User: What is the target here, and what does the starting binder look like?

Model: The target is damage-inducible protein DinB from Bacillaceae, and the sequence shown may be only one domain of it. The binder is a 66-residue minibinder.

User: Here are the two starting sequences.
Target, DinB: MKRTAKIFNYHAWSTDKLLRYIEKEVPDTFSAEINSVFPSIKDTFQHQYEVDCLWYGRMNNNFHIEEGSLSSPQDYRNAFQALHQEIERFISESYDFNREVRYSTSTGEEFTNNEEELLQHLVNHGTYHRGNISAMLRQQGYAGHSTDYIYYLRELEG
Starting binder, the first parent sequence: MRRLTRAEQRRRARALVARVLRERPDLRDQREIRVYAPRRSISKEVLYEFARLYREETGTTVALDF

The predicted pose of the binder on its target:
């Protein structure tokens, strides 16, 4: 498995793992208002979903219209699984991530970056916000749920 | 869910064209783009009209994925 595929598989694994934990063990925390970067855990996952779509769309010339009625952890699990399966397929069909990706921001400013770096950014961004989610769980009086990369590697070994 | 009138369908399709052009101006230069649309949130009638209007405006073909 290529390194790029492995780090993205981690991103998908950690996203689903944290959502499953919340759904199963602490579902009332998901939409609760919190004085943080985003107003709730749900809003934080919504942000991750939108950014995942944005970077994937920039790399593969596509556009995702957001789901207008995502509300439960299961809704987000379904949405992320569908999106991440598409990205995993895109990665598996790619032979070279060394190509340059040109994109424009909504203000019209143009940038060019290496595709492998953009995939890394997508993964880093998700990891950053799942850290925020762990803090939000703590603020609500619950233990965080670890999604550190080392736990993913240990799961791969069985 | 209430069915949209034809006028409402056209209005939403035009809004979607404007949104894509604003948010993703980089897509304008492509021969074909793929648009992923959740079936529960947007009717097929709106999406087909969007694809027609987008092609008319840009020359770009839209492949819809449901």
């Amino acid at each position: 498995m290529k390194r790029t595929a492995k780090i993205f598989n981690y991103h998908a694994w950690s996203t689903d793992k944290l959502l499953r934990y919340i759904e199963k063990e602490v579902p009332d925390t998901f939409s609760a208002e919190i004085n943080s970067v985003f107003p709730s855990i749900k809003d934080t996952f919504q942000h991750q979903y939108e950014v995942d779509c944005l970077w994937y769309g920039r790399m593969n010339n596509n556009f995702h219209i957001e789901e207008g009625s995502l509300s439960s952890p299961q809704d987000y699990r379904n949405a992320f699984q569908a999106l991440h399966q598409e990205i995993e397929r895109f990665i598996s069909e790619s032979y070279d991530f060394n190509r340059e990706v040109r994109y424009s921001t909504s203000t019209g400013e143009e940038f060019t970056n290496n595709e492998e770096e953009l995939l890394q950014h997508l993964v880093n961004h998700g990891t950053y916000h799942r850290g925020n989610i762990s803090a939000m769980l703590r603020q609500q009086g619950y233990a965080g749920h670890s999604t550190d990369y080392i736990y993913y590697l240990r799961e791969l070994e069985g | 869910m209430r069915r949209l009138t034809r006028a409402e369908q056209r209005r939403r399709a035009r809004a979607l064209v404007a949104r894509v052009l604003r948010e993703r101006p980089d897509l304008r230069d492509q021969r074909e783009i793929r648009v992923y649309a959740p079936r529960r949130s947007i009717s097929k009638e709106v999406l087909y009209e969007f694809a027609r209007l987008y092609r008319e405006e840009t020359g770009t073909t839209v492949a819809l994925d449901f």
Which part of the target does the binder face?

Model: Mostly an exposed strand of the target, Asn61 to Ile65, which runs into a loop holding Glu66 and Glu67. Beside it lie helix residues Leu54, Gly57, Arg58 and Glu86, and a second stretch from Tyr103 to Ser106, with Glu110 further along. The surface is mixed: Phe63 and Ile65 are nonpolar, Arg58 is positive, and several glutamates are negative. The binder meets it with its first two helices, a strand (residues 33 to 37) and the loop after that strand.

User: How far can statements about binding be trusted?

Model: Every structure and every outcome discussed here is computed; nobody has measured binding in a laboratory.

User: Would you expect Gln30→Tyr, Arg34→His and Tyr36→Ser, made together, to destabilise the complex? Residue 30 is in a loop, the other two in the strand.

Model: Yes, the complex is predicted to be strongly destabilised, so the parent sequence stays. In the parent, Gln30 hydrogen-bonds to the target's Asn61, and the backbone of Arg34 pairs with Asn61 and Phe63. Tyr36 lies against Asn62, His64 and Glu86 while its backbone pairs with Phe63 and Ile65. The edited design has no reliable predicted placement, so its new contacts can't be read. One likely factor is that Ser36 is too small to cover what Tyr36 covered, but the three edits can't be separated.

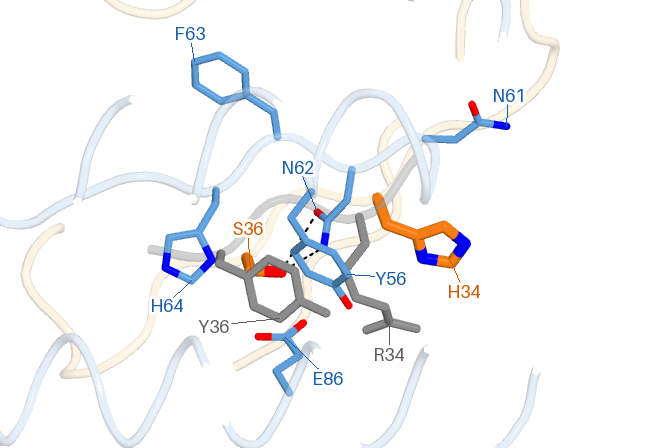
Close-up of Tyr36→Ser and Arg34→His near the target's Asn61, Asn62, Phe63, His64 and Glu86, with the old side chains gray, the new ones orange and the target's residues blue. The close-ups each come from a single predicted structure, whose polar contacts are dashed; a bond that most other predictions lack is treated as absent in the text.

User: Compare the parent sequence with a variant carrying Val35→Ile, Tyr36→Glu and Ile42→Ala. Which binds more tightly?

Model: The parent sequence, by a large predicted margin, so it is kept. Val35 and Ile42 both rest on the target's Ile65, and Tyr36 sits by Asn62, His64 and Glu86. With the edits, the model can't place the binder with confidence. Glu36 would put a negative charge near the target's own Glu86, which may contribute; the shares of the other two edits are unknown.

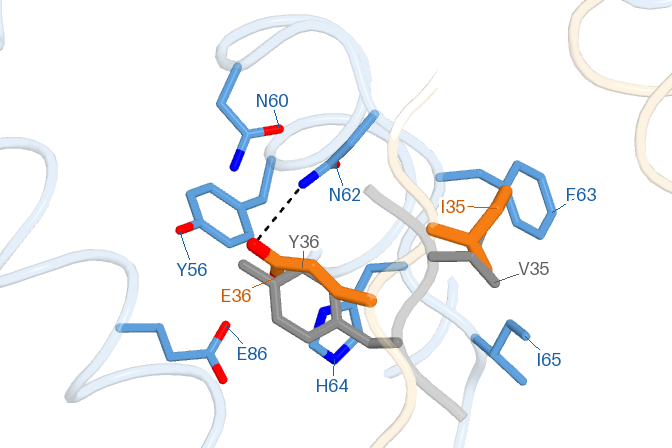
Close-up of Tyr36→Glu and Val35→Ile, with the target's Asn62, Phe63, His64, Ile65 and Glu86.

User: I wonder if you could help me understand the effect of Pro25→Ala, at the start of helix 2, with Pro38→Ile, in the loop after the strand.

Model: Recognition is predicted to suffer badly, and the parent sequence carries on. Pro25 touches the target's Ser104, while Pro38 covers Ile65 and Glu67. No dependable pose comes back for the double edit. Ala25 is smaller and may cover Ser104 less well, but Ile38 is nonpolar and not small, so loss of bulk can't explain both sites.

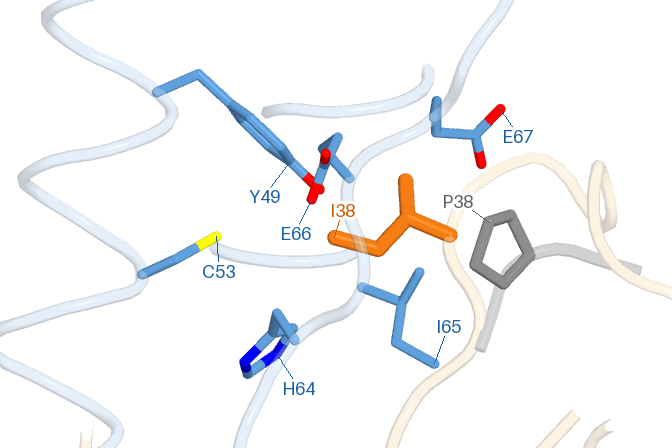
Close-up of Pro38→Ile, with the variant laid onto the earlier design's pose beside the target's His64, Ile65, Glu66 and Glu67.

User: Does combining Arg24→Glu, in the loop between the helices, with Tyr36→Val strengthen binding?

Model: No, binding is predicted to get much weaker, and the edits are dropped. Arg24's side chain hydrogen-bonds to the target's backbone at Gly57 and Asn62 and lies along Gly57, Arg58 and Phe63. It does so despite sitting close to Arg58, a like charge. Glu24 would remove that repulsion, yet the design loses its confident pose. Perhaps the shorter, negative side chain can't replace Arg24's contacts; Val36 may also matter.

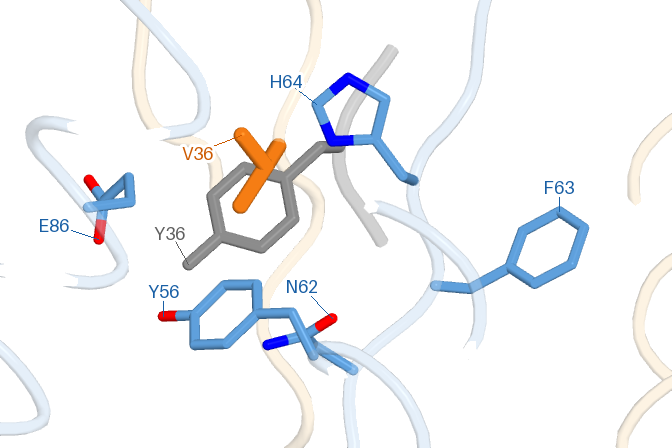
Close-up of Tyr36→Val, with the target's Asn62, Phe63, His64 and Glu86.

User: Would Tyr36→Gln together with Ser41→Thr, in the loop after the strand, destabilise the complex?

Model: Yes, heavily, according to the prediction; the parent sequence is unchanged. Ser41 only grazes the target's Glu66 and Glu67, whereas Tyr36 has broad contact with Asn62, His64 and Glu86. The model finds no trustworthy arrangement for the pair. Gln36 is more polar and lacks the ring, which may suit this spot poorly, though Thr41 isn't cleared of blame.

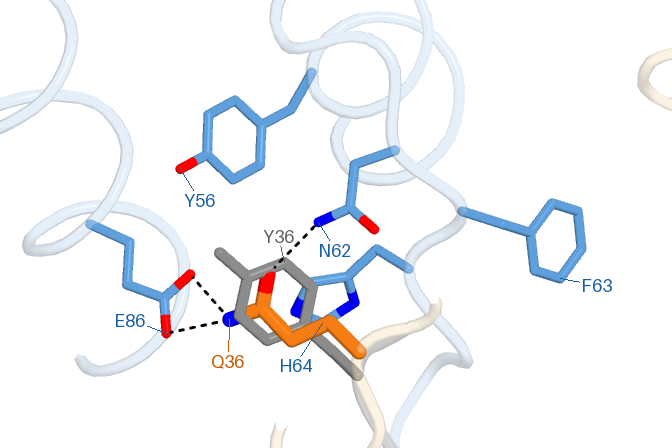
Close-up of Tyr36→Gln, with the target's Asn62, Phe63, His64 and Glu86.

User: Compare the Glu23→Arg, Arg24→Asp variant with the parent sequence. These neighbours sit where helix 1 ends. Which binds the target more tightly?

Model: The parent sequence, with a large predicted advantage, so neither edit is carried forward. Glu23 lies against the target's Phe63, and Arg24 makes the backbone hydrogen bonds to Gly57 and Asn62. After the two charge reversals, the interface can't be modelled reliably. Asp24 is much shorter than Arg24 and probably can't reach the same partners. What Arg23 does alone remains open.

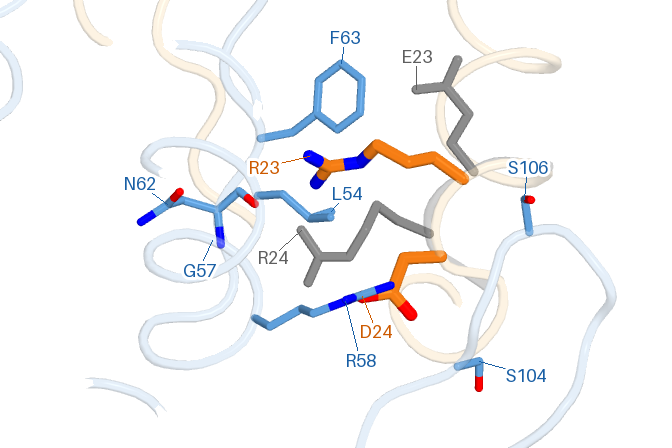
Close-up of Arg24→Asp and Glu23→Arg, with the variant laid onto the earlier design's pose near the target's Gly57, Arg58, Asn62 and Phe63.

User: I wonder what Ala37→Leu, at the end of the strand, and Ile42→Val do to recognition of the target.

Model: Recognition is predicted to fall sharply, and the parent sequence remains. Ala37 has only a light touch on the target's Ile65, and Ile42 rests on the same residue. Both replacements are nonpolar, so polarity is not the issue, and the edited design has no confident pose to inspect. The contacts don't explain the size of the drop.

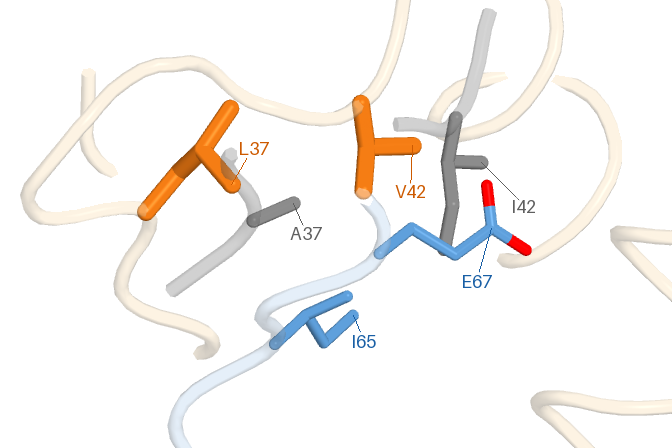
Close-up of Ile42→Val and Ala37→Leu, with the target's Ile65 and Glu67.

User: Does Leu27→Val, in helix 2, with Tyr36→His strengthen the binding?

Model: No, it is predicted to weaken binding greatly, so both edits are set aside. Leu27 lies against the target's Asn61, and Tyr36 against Asn62, His64 and Glu86. Neither new contact can be judged, because the predicted placement is unreliable. Both replacements are smaller than the originals, which may leave the target less well covered.

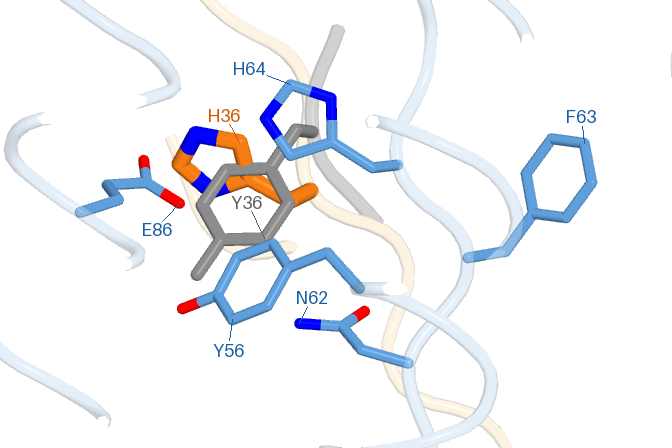
Close-up of Tyr36→His, with the target's Asn62, Phe63, His64 and Glu86.

User: Would you expect Arg19→Gln, in helix 1, and Ala37→Pro, in the strand, to destabilise the complex?

Model: Yes, a large loss of stability is predicted, and the parent sequence holds. Arg19 does two jobs: it lies along the target's Phe63 and forms a salt bridge with Glu66. Gln19 has no charge, so it can't keep that salt bridge, a plausible part of the loss. Pro37 replaces a residue that makes only slight contact with Ile65, and its share is unknown, since no firm pose is predicted.

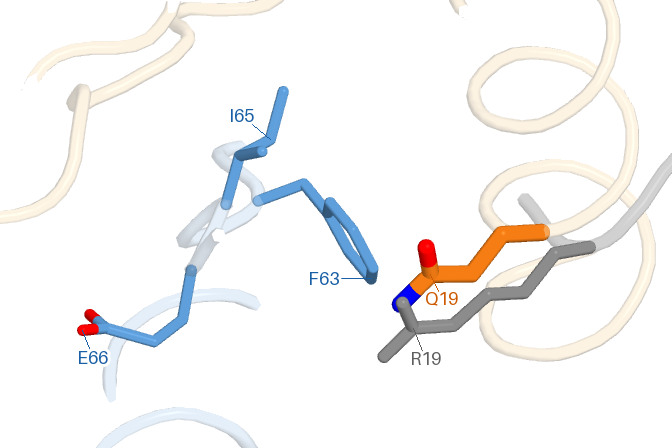
Close-up of Arg19→Gln, with the target's Phe63, Ile65 and Glu66.

User: Compare the parent sequence with Asp29→Ser, Gln30→Ser and Ile42→Leu together. Which binds more tightly?

Model: Neither; the two are predicted to be about equivalent, and the parent sequence is retained. Asp29 gives up its salt bridge with the target's Arg102, and Ser29 has no lasting contact. Ser30 only grazes Asn61, where Gln30 had a hydrogen bond. Leu42 still covers Ile65, as expected from a nonpolar side chain of similar size. The polar contacts at 29 and 30 may therefore be worth little here, unless Leu42 offsets their loss.

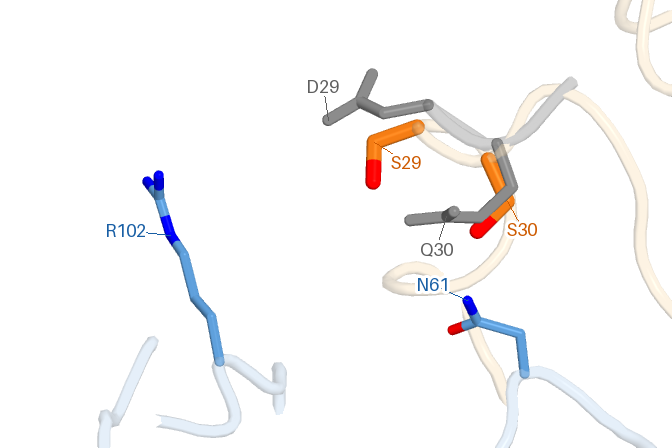
Close-up of Gln30→Ser and Asp29→Ser, with the target's Asn61 and Arg102.

User: I wonder how Arg24→Gln and Arg34→Gln together affect recognition.

Model: Recognition is predicted to be far poorer, so the parent sequence stands. Arg24 has its hydrogen bonds to the backbone of the target's Gly57 and Asn62, while Arg34 pairs with Asn61 and Phe63 through its own backbone. The edited binder has no confidently predicted position. Gln24 is shorter and uncharged, so it may not fill Arg24's role; the contacts give no clear reason for Gln34 to hurt.

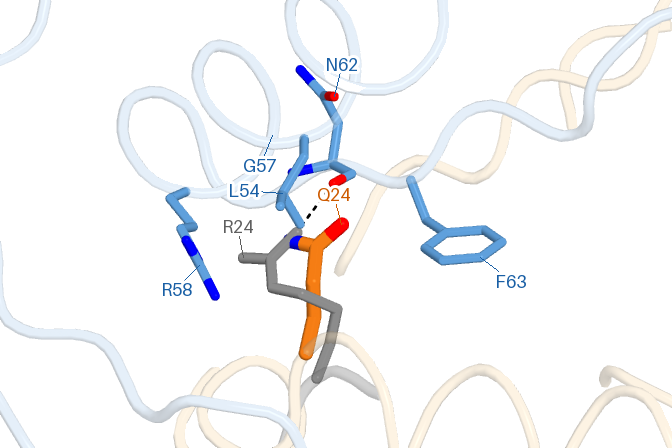
Close-up of Arg24→Gln, with the target's Leu54, Gly57, Arg58, Asn62 and Phe63.

User: Does the set Arg11→Glu and Val20→Met, both in helix 1, plus Arg34→Thr in the strand strengthen binding?

Model: Yes, stronger binding is predicted, and all three edits enter the parent sequence. Residue 11 has no steady contact with the target before or after. Met20 lies on Phe63 as Val20 did, and Thr34 keeps the backbone pairing with Asn61 and Phe63. Met20's larger nonpolar side chain may cover Phe63 better, but the listed contacts are unchanged and don't show which edit helps.

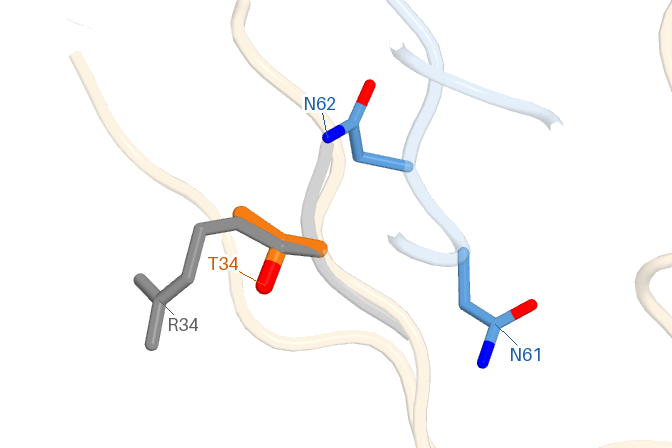
Close-up of Arg34→Thr, with the target's Asn61 and Asn62.

User: On this new parent, would Ile33→His, at the start of the strand, and Ser41→Ala destabilise the complex?

Model: Yes, the complex is predicted to be much less stable, and neither edit is kept. Ile33 lies against the target's Asn61, and Ser41 lightly touches Glu66 and Gly68. The pose is no longer predicted with confidence. His33 is more polar than Ile33, which may suit the position less well, but the pair was not split.

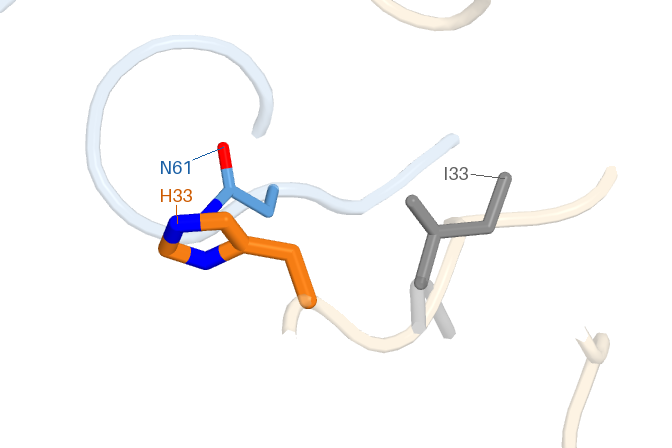
Close-up of Ile33→His, with the variant laid onto the earlier design's pose beside the target's Asn61.

User: Compare the Arg40→Gly, Ser41→Gly variant with the parent sequence. Both residues are in the loop after the strand. Which binds more tightly?

Model: The variant, by prediction, so Gly40 and Gly41 join the parent sequence. Arg40 had no steady contact with the target, and Ser41 had only its faint touch on Glu66 and Gly68, which Gly41 gives up. An improvement alongside a lost contact suggests these side chains were not needed. The contacts don't explain the gain itself.

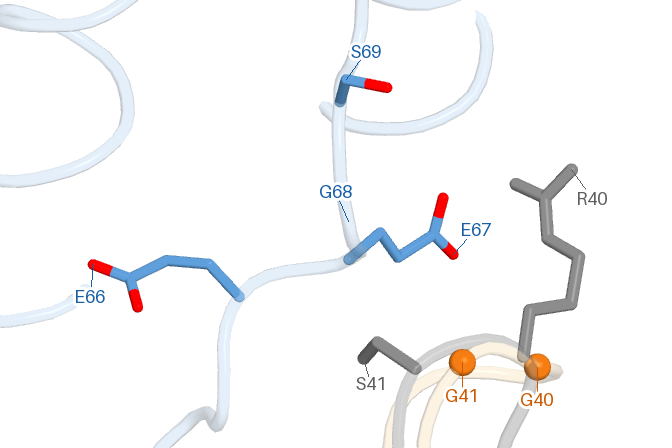
Close-up of Ser41→Gly and Arg40→Gly, with the target's Glu66, Glu67, Gly68 and Ser69.

User: I wonder what Pro38→Lys does to recognition when combined with Phe50→Leu, in helix 3.

Model: Recognition is predicted to suffer severely, and the parent sequence is kept. Pro38 covers the target's Ile65 and Glu67; Phe50 has no steady contact. Lys38 could in principle attract Glu67, but the model gives no confident pose in which to check. Its charge may sit poorly beside nonpolar Ile65, and Leu50's part can't be separated.

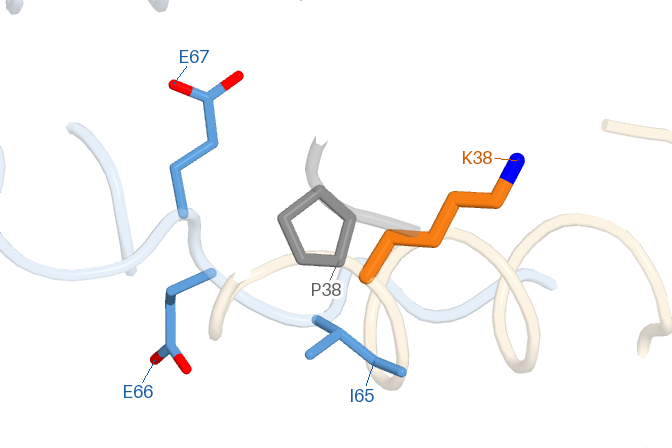
Close-up of Pro38→Lys, with the variant laid onto the earlier design's pose near the target's Ile65, Glu66 and Glu67.

User: Does Pro38→Lys strengthen binding when it comes with Ile42→Val instead?

Model: No, weaker binding is predicted, though the drop is plain rather than large. The parent sequence stays. This time the pose can be read: Lys38 has no steady contact, losing both Ile65 and Glu67. Val42 moves from Ile42's slight touch on Ile65 to contact with Glu67. The opposite charge on Glu67 evidently doesn't hold Lys38 in the model, and Val42's new contact doesn't make up the difference.

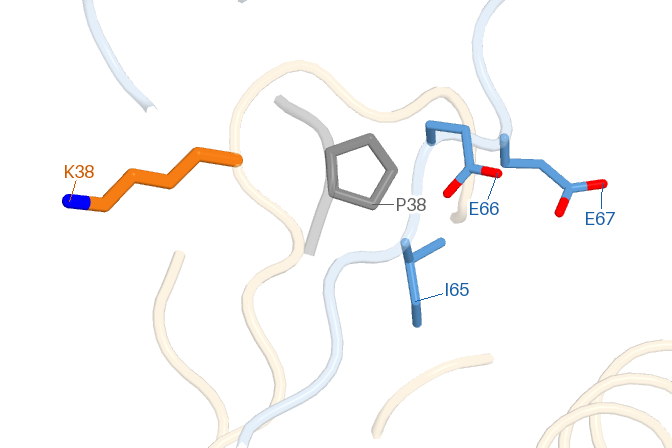
Close-up of Pro38→Lys, with the target's Ile65, Glu66 and Glu67.

User: Would Arg24→Gly and Asp26→Glu, near the start of helix 2, destabilise the complex?

Model: Yes, strongly, the prediction says, so the parent sequence is unchanged. Gly24 has no side chain to make Arg24's hydrogen bonds to Gly57 and Asn62 or to lie along Arg58 and Phe63, a likely contributor. Asp26 touches the target's Tyr103; Glu26 keeps the charge but is longer. With no dependable pose, its effect can't be isolated.

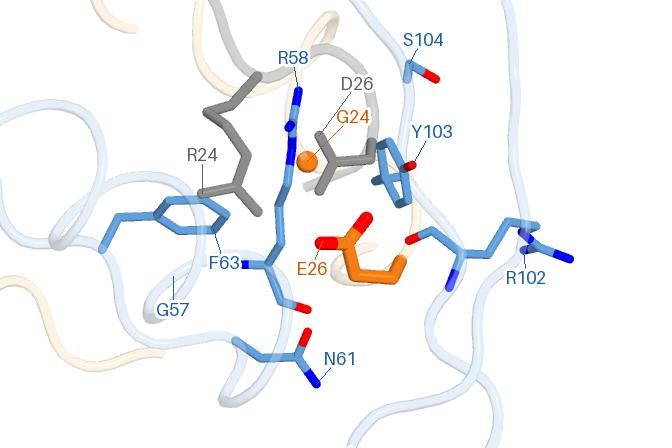
Close-up of Arg24→Gly and Asp26→Glu, with the target's Gly57, Arg58, Asn61, Phe63, Tyr103 and Ser104.

User: Compare the Tyr36→Ile, Phe50→Leu variant with the parent sequence. Which binds the target more tightly?

Model: The variant is predicted to, and both edits are carried forward. Ile36 still covers Asn62 and His64, and its backbone still pairs with Phe63 and Ile65. Leu50 gains a slight touch on Ile65, and the unedited Leu27 now also reaches Phe63. Ile36 may work because it keeps a sizeable nonpolar surface. That doesn't settle why the earlier design with Val36 did so badly: it also carried Glu24 and started from a different parent.

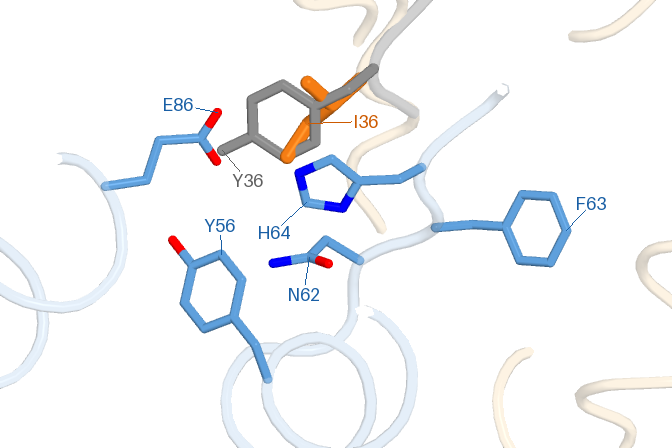
Close-up of Tyr36→Ile, with the target's Asn62, Phe63, His64 and Glu86.

User: I wonder how Ala37→Leu, Pro38→Ala and Leu50→Phe together affect recognition.

Model: Recognition is predicted to worsen plainly, and the parent sequence is kept. On paper there are gains: Leu37 covers the target's Ile65, Ala38 touches His64 and pairs with Ile65 through its backbone, Glu23 reaches Phe63, and Arg39 hydrogen-bonds to Glu67. Against them, Pro38's contact with Glu67, Leu50's touch on Ile65 and Leu27's contact with Phe63 all go. The contact list looks richer, yet the ranking falls, so the contacts alone don't explain it.

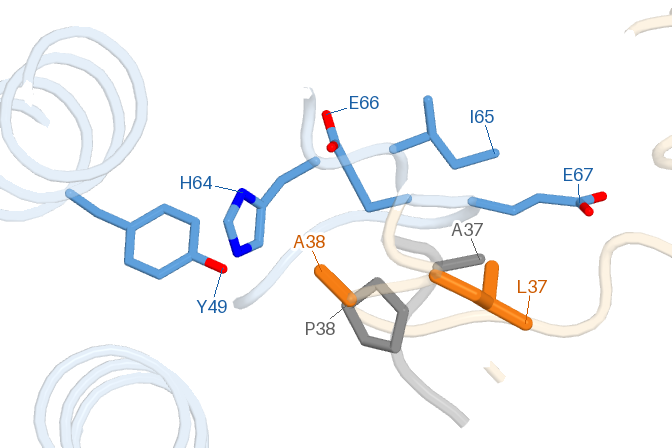
Close-up of Pro38→Ala and Ala37→Leu, with the target's His64, Ile65, Glu66 and Glu67.

User: Which design ends up best?

Model: The parent sequence that came out of Tyr36→Ile and Phe50→Leu. It also carries Arg11→Glu, Val20→Met, Arg34→Thr, Arg40→Gly and Ser41→Gly. It is predicted to bind far better than the starting design, with a confident modelled interface.
Final binder: MRRLTRAEQRERARALVARMLRERPDLRDQREITVIAPRGGISKEVLYELARLYREETGTTVALDF

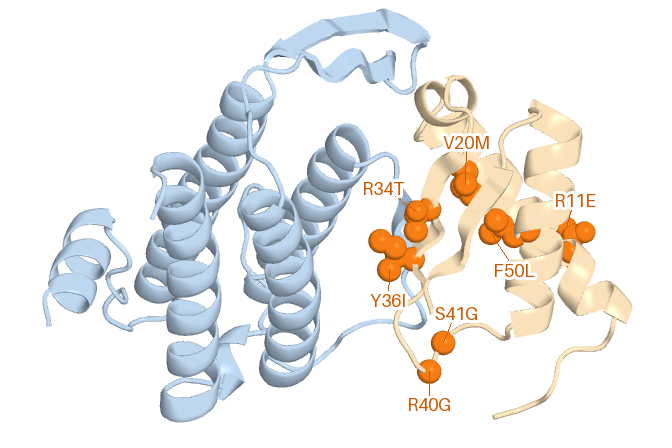
The whole final complex, with the target in pale blue, the binder in pale orange and the side chains that differ from the start as orange spheres.

User: So what does this target want from a binder?

Model: The predictions favor a strand that pairs, backbone to backbone, with the target's Asn61, Phe63 and Ile65, through binder positions 34 and 36. Thr34 and Ile36 both appear in improved designs. At 36, Ser, Glu, Val, Gln and His all came in much poorer designs, so a sizeable nonpolar side chain looks the safer choice, though Val shows that being nonpolar is no guarantee.

Around the strand, nonpolar side chains suit Phe63 and Ile65: Leu16, Met20, Leu27 and Val35 in the final design. Position 42 accepts Leu about as well as Ile in one combination, while the sets with Ala or Val there fared worse.

Position 24 calls for a long, positive side chain that can hydrogen-bond to the backbone of Gly57 and Asn62. Glu, Asp, Gln and Gly all came with large predicted losses, always beside another edit. Arg19 is also worth keeping, for Phe63 and the salt bridge with Glu66.

Pro38 is best left alone: Ile, Lys and Ala all appeared in poorer designs. So did Leu and Pro at 37. In the loop, Gly at 40 and 41 is favored as a pair, while the polar contacts at 29 and 30 seem more dispensable.

What to avoid is trading away Arg24, putting charge or small polar groups at 36, and judging a design by its number of contacts. Since nearly all these edits came in groups, each single-position lesson is a lead to test, not a settled rule.